# Editing a minibinder against a Bacillaceae glutaredoxin family protein

A tyrosine stands beside a proline between two cysteines on the target, a glutaredoxin family protein from Bacillaceae. An 80-residue minibinder meets this tyrosine and the surrounding loops with its first strand and second helix.

Target sequence: MTKITIFTQTGCYPCIVLKHWLQQEKIDFVEKNITEDEQALEEFKELNLEFTPVSYIEHKGVKHQVLGISQKKFSNILSS

Starting binder: GKPIIYLRNLTLRREGGSYTLIITIDSSDGLEIIVRVRKKTKKDLKRKAKRKIRKVMRKLGREKLAEAIVETIDYKVNNQ

This is the structural model for those sequences.
């Protein structure tokens, strides 16, 4: 079982790149846009995050965090 | 806490036999950081831009974020 959540901001170029790549690869994800969703912003601050995009990947019961657009890190995690 | 930042834009243009890369970083406190690099080759452009970004992020106390931005620079320059 795989769950992917990404934190984004409106106008964030690498957020757009990451979302587009995930969509092209048919990888399902939940987007939490901190510009447009106050609950997402509150959660983002609670996690002490300071930059977007940040992804949380739960795969086979293991939780991972990926900063930025690292497609290689995504692929490595999902292949494990 | 610290202002939340994101990479708004990377613009790559070819002008007069050289490449110009403009990197714009927005901050939640309204600060805008602009890094501009002009070089004759994409290799030198990437090298200089990464050095400048690492220096800026270090000065802001955000060294761990520099590599995510560096990765996006590689993506932008390699795909145009």
């Amino acid at each position: 079982m795989t769950k992917i959540t990404i934190f984004t901001q409106t106008g964030c170029y690498p957020c757009i790149v990451l979302k587009h790549w995930l969509q092209q690869e048919k990888i399902d994800f939940v987007e939490k846009n901190i510009t447009e969703d106050e609950q997402a912003l509150e959660e983002f601050k609670e996690l002490n995050l300071e930059f977007t995009p940040v992804s949380y990947i739960e795969h086979k019961g293991v939780k991972h965090q990926v900063l930025g657009i690292s497609q290689k890190k995504f692929s490595n995690i999902l292949s494990s | 806490g610290k202002p939340i930042i994101y990479l708004r834009n990377l613009t790559l243009r070819r002008e007069g036999g050289s490449y110009t890369l403009i990197i714009t970083i927005d901050s939640s406190d309204g600060l805008e950081i602009i890094v501009r690099v002009r070089k004759k080759t994409k290799k030198d452009l990437k090298r200089k831009a990464k050095r400048k970004i690492r220096k800026v992020m270090r000065k802001l106390g955000r060294e761990k974020l520099a590599e995510a931005i560096v990765e996006t620079i590689d993506y932008k320059v390699n795909n145009q």

All structures and binding outcomes here are computed predictions, not measurements.

Initially, binder I5 and L7 make backbone hydrogen bonds with target E50 and Y13, respectively. From the helix, binder L65, A68 and I69 gather around target F51, R62 pairs with target E50, and E71 hydrogen-bonds to target S70. Each variant is built on the working design, the best so far, and edits always name binder residues.

## R8M and A68G

In silico, R8M with A68G should lower affinity. The strand's M8 gains a backbone hydrogen bond with target Y13, but glycine removes the methyl group resting on target F51, and the binder shifts. Lost packing and a more flexible helix may outweigh the new bond.

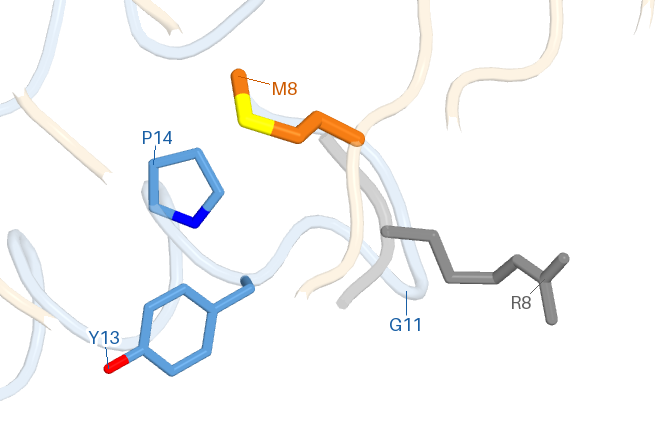
R8M beside target G11, Y13 and P14, with the old side chain gray, the new one orange and target residues blue. Here and below, any dashes link polar atoms that lie close in one sampled model; the text goes by what most predictions agree on, which may be fewer bonds.

## L65K and T72L

L65K with T72L is predicted to be strongly unfavorable for binding. The original helix residues lie against target E50, F51 and Y13; the variant cannot be placed reliably, leaving no new contacts to interpret.

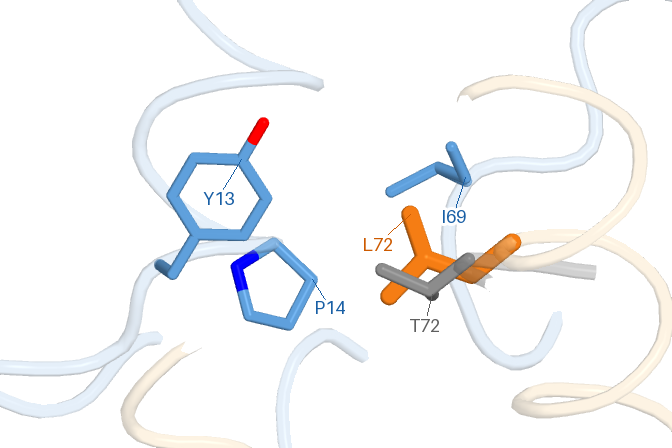
T72L near target Y13, P14 and I69.

## E71S and Y75M

With E71S and Y75M, modelled binding worsens sharply. Serine loses the glutamate's hydrogen bonds to target S70, a plausible cost. Methionine retains the tyrosine's packing against target V17 and I69 and also reaches target Q71.

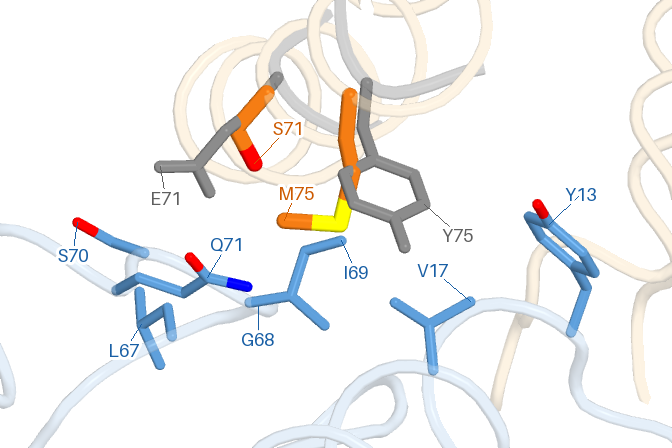
Y75M and E71S near target V17, I69, S70 and Q71.

## L65W and K76L

L65W and K76L modify the helix, and predicted affinity falls steeply. Tryptophan extends the leucine's footprint to target L49 and L67 and hydrogen-bonds to target E50. Binder L76 settles against target Y13 and V17, while binder T72 leaves that tyrosine. These mostly richer contacts do not explain the loss.

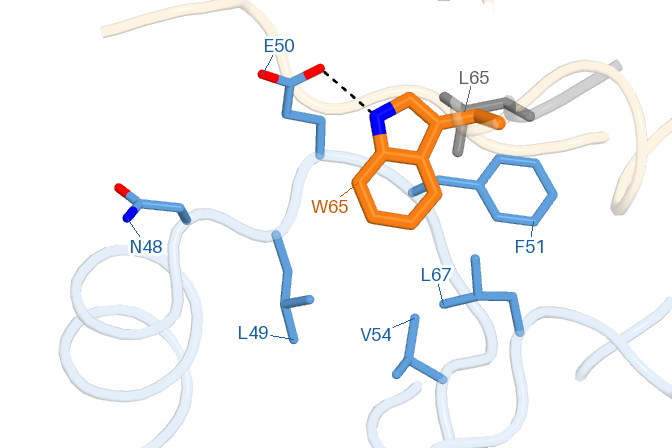
L65W among target L49, E50, F51 and L67.

## L10M and L65R

Here L10M and L65R greatly lower computed binding. Methionine meets target Y13 just as leucine does. Arginine forms a salt bridge with target E50 but also lies against target F51 and L67, nonpolar neighbors that may suit its charge poorly.

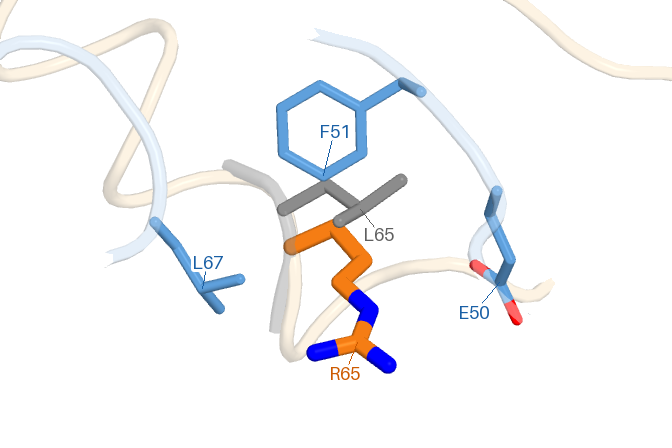
L65R beside target E50, F51 and L67.

## L7I and R62S

In silico, L7I with R62S should weaken affinity. Isoleucine preserves the strand's contacts with target Y13 and P14. Serine gives up the salt bridge to target E50, which seems the likelier cost.

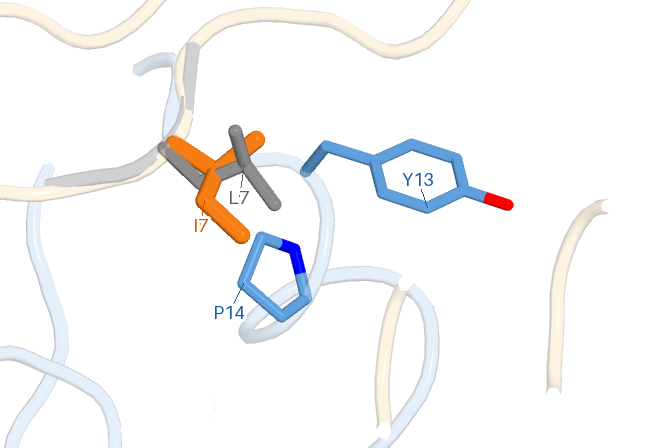
L7I beside target Y13 and P14.

## K2Q and E71F

K2Q with E71F is expected to be highly unfavorable for binding. Binder K2 only grazes target E50, whereas binder E71 makes hydrogen bonds that a phenylalanine side chain cannot. The variant has no dependable placement, so that explanation is tentative.

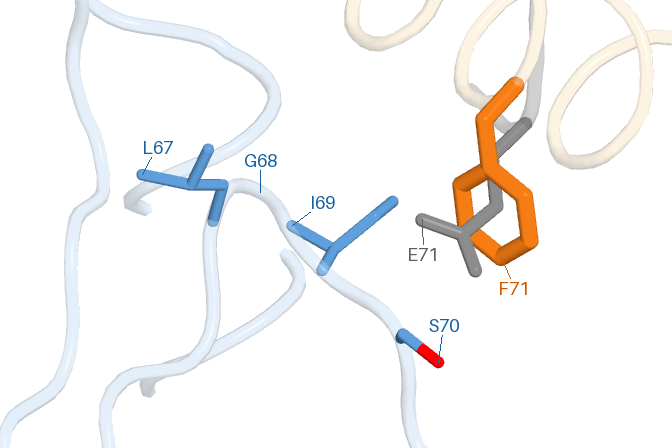
E71F near target L67, I69 and S70.

## Y6H and K64R

With Y6H and K64R, predicted binding improves, and both enter the working design as its first changes. Histidine keeps the strand against target Q9 and C12 and adds hydrogen bonds to the backbone of target T10 and C12. The smaller polar ring may fit this loop better. Arginine, like lysine, only brushes target E50 and L67, though neither edit is tested alone.

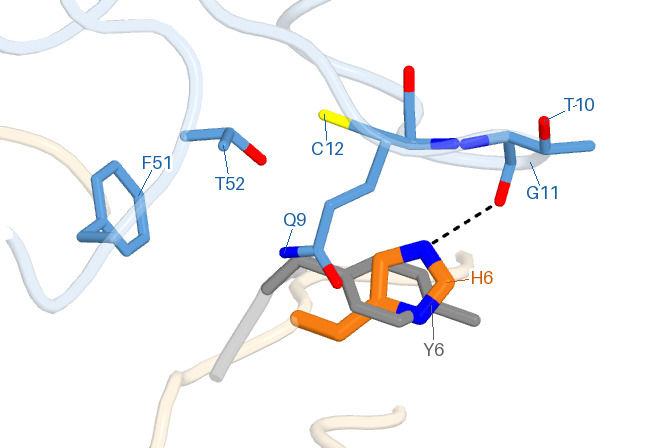
Y6H beside target Q9, T10, G11 and C12.

## R64E, L65R and K76S

R64E, L65R and K76S alter the helix, and modelled affinity drops sharply. Binder E64 finds no lasting partner, while serine hydrogen-bonds to target Y13. Binder R65 loses the leucine's contact with target E50 and again sets a charge against target F51 and L67, a likely liability.

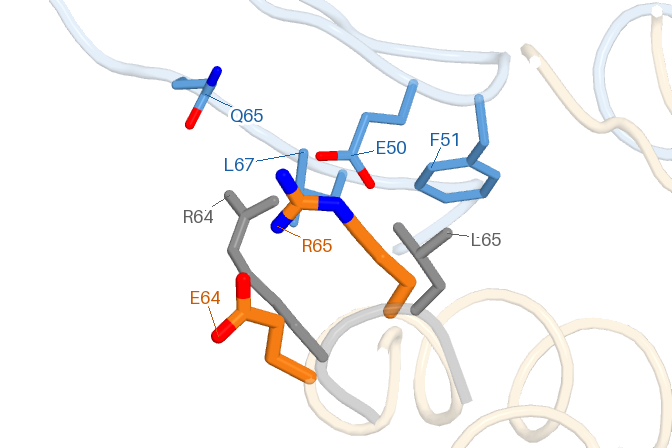
L65R and R64E near target E50, F51 and L67.

## R62K and K76S

Here R62K and K76S lower predicted binding. Lysine keeps the salt bridge to target E50 but loses the arginine's packing there. Serine adds a hydrogen bond to target Y13, while binder T72 slips off target P14. The lost packing may matter more.

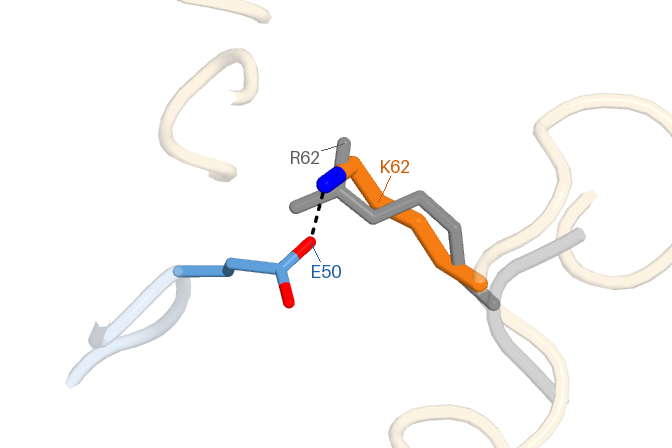
R62K beside target E50.

## K2Y, R8E and E71T

In silico, K2Y, R8E and E71T should greatly reduce affinity. In the working design, binder R8 shares a backbone hydrogen bond with target Y13, and binder E71 rests on target I69 and S70. No reliable bound arrangement emerges for the variant, so the cause stays unresolved.

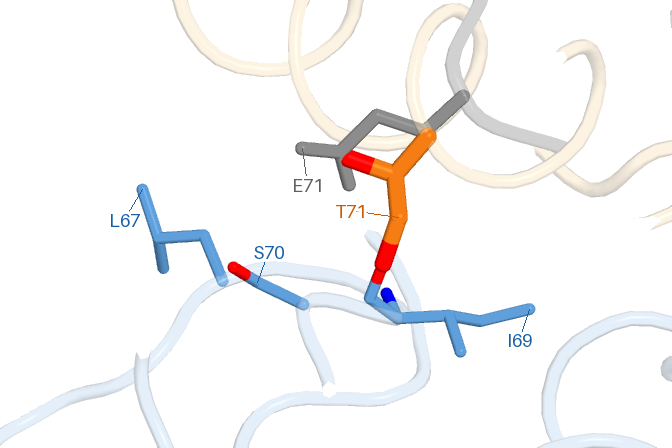
E71T near target L67, I69 and S70.

## L7I, L65Y and T72V

L7I, L65Y and T72V are together predicted to favor binding, and all are carried forward. Isoleucine maintains the strand's contacts. Tyrosine keeps the leucine's packing, reaches target L67 and hydrogen-bonds to the backbone of target E50; a ring tipped with a hydroxyl plausibly suits this mixed surface. Valine, a nonpolar counterpart of threonine, adds target I69 to its contacts with target Y13 and P14. The gain comes even though binder R62 loses its salt bridge.

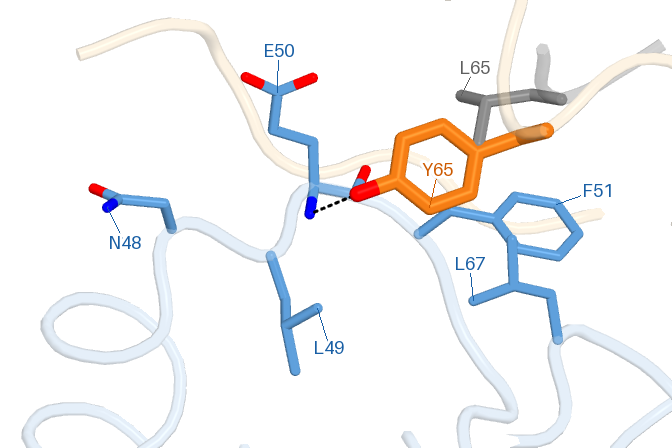
L65Y among target E50, F51 and L67.

## K2R, R64I and Y75A

With K2R, R64I and Y75A, computed binding worsens. Binder R2 gains a salt bridge to target E50, but isoleucine forfeits a hydrogen bond to the backbone of target N48, and alanine gives up the tyrosine's packing against target V17 and I69. Either loss could be responsible.

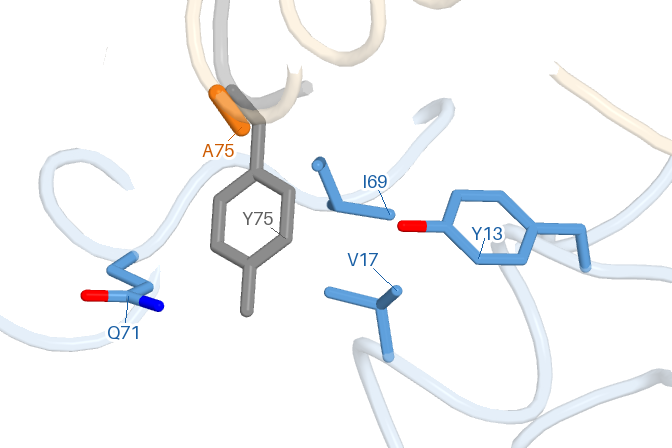
Y75A near target V17 and I69.

## L10A, A66L and V70N

L10A, A66L and V70N modify both strand and helix, and predicted affinity holds about steady, so the working design stays unchanged. Alanine still reaches target Y13, and binder positions 66 and 70 have no consistent target contact before or after, which may explain the tolerance.

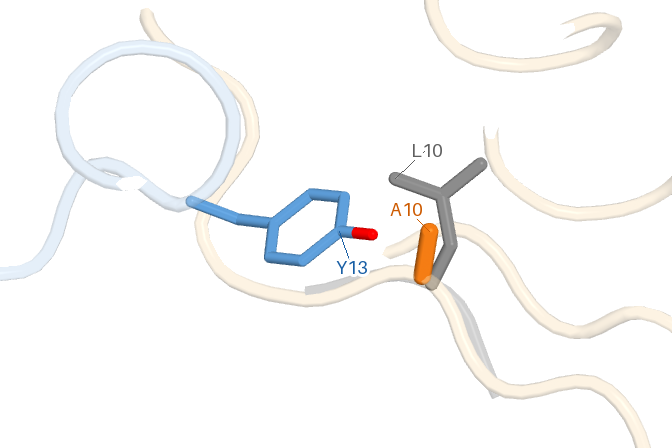
L10A beside target Y13.

## L10F and E71D

Here L10F and E71D lower modelled binding drastically. Phenylalanine still lies against target Y13, and aspartate, like the glutamate at this stage, only skims target I69 and S70. The contacts leave this drop unexplained.

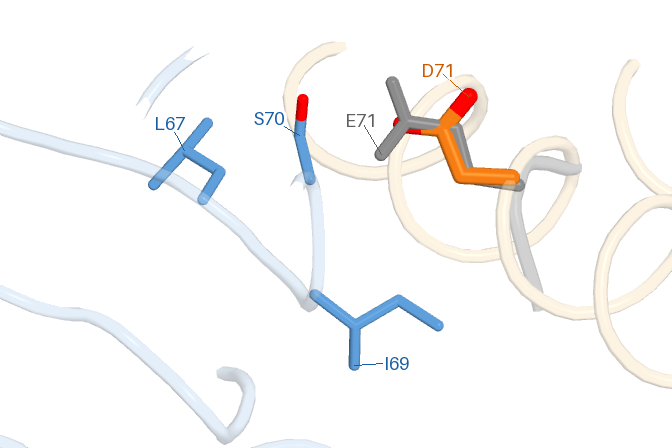
E71D near target L67, I69 and S70.

## I4M and E71F

In silico, I4M with E71F should cut affinity severely. In the binder's opening loop, methionine trades target I34 for L41, and neighboring binder I5 loses its hydrogen bond to target Q9. Phenylalanine rests on target S70. A disturbed strand entry or a nonpolar ring against serine could each contribute.

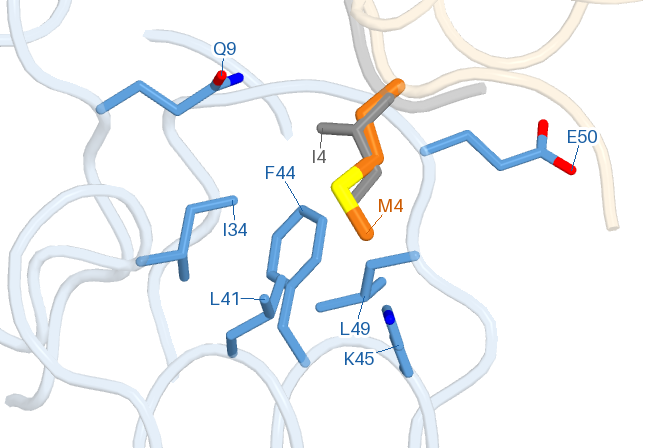
I4M among target Q9, I34, L41 and F44.

## I7V and R62K

I7V with R62K is computed to be favorable for binding, and both are kept. Valine preserves the contacts with target Y13 and P14, lysine restores the salt bridge to target E50, and binder I5 gains a backbone hydrogen bond with target T52. Since R62K also appears in an earlier losing variant, any benefit probably depends on its surroundings.

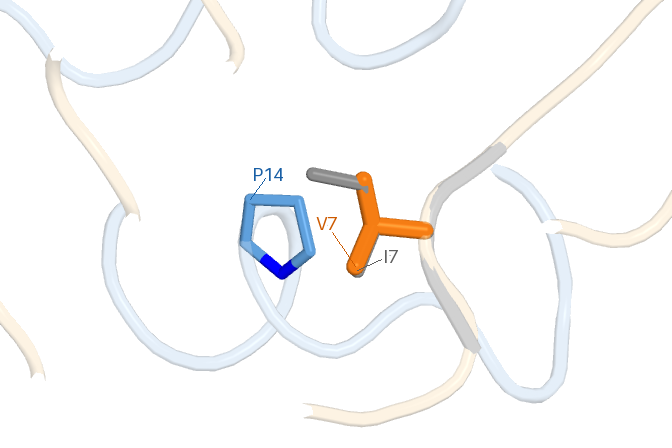
I7V beside target P14.

## The final design and what the target wants

The best design carries Y6H, L7V, R62K, K64R, L65Y and T72V. It is predicted to bind far better than the start, with a confidently modelled interface.

Final binder: GKPIIHVRNLTLRREGGSYTLIITIDSSDGLEIIVRVRKKTKKDLKRKAKRKIRKVMRKLGKERYAEAIVEVIDYKVNNQ

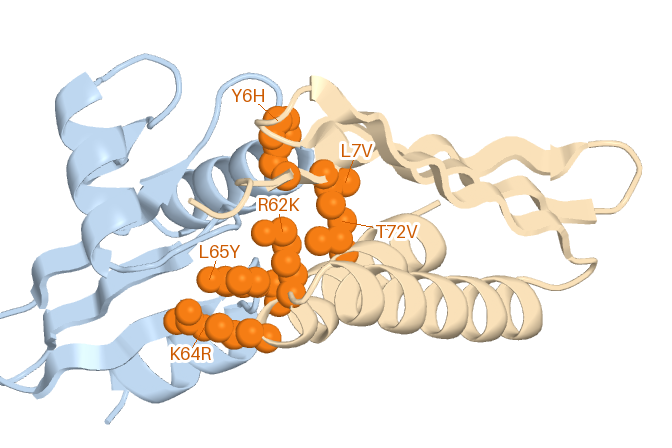
The final complex, with the target pale blue, the binder pale orange and side chains that differ from the start as orange spheres.

The predictions favor a strand held by backbone hydrogen bonds, from binder I5 to target E50 and T52 and from binder position 7 to target Y13. Along it, they favor histidine at 6 against the target's Q9 to C12 loop and a branched aliphatic residue at 7 against target P14, preceded by isoleucine at 4 against target I34 and F44.

On the binder's helix, they favor Y65, A68 and I69 around target F51, a positive charge at 62 facing target E50, valine at 72 against target Y13 and P14, and tyrosine at 75 over target V17 and I69.

They argue against lysine, arginine or tryptophan at binder position 65, and against trimming 68 to glycine or 75 to alanine. Every variant replacing binder E71 is predicted to fare far worse, even when that glutamate's contacts are faint. These edits all come in combination, so individual blame is inferred, but the predictions favor leaving E71 in place.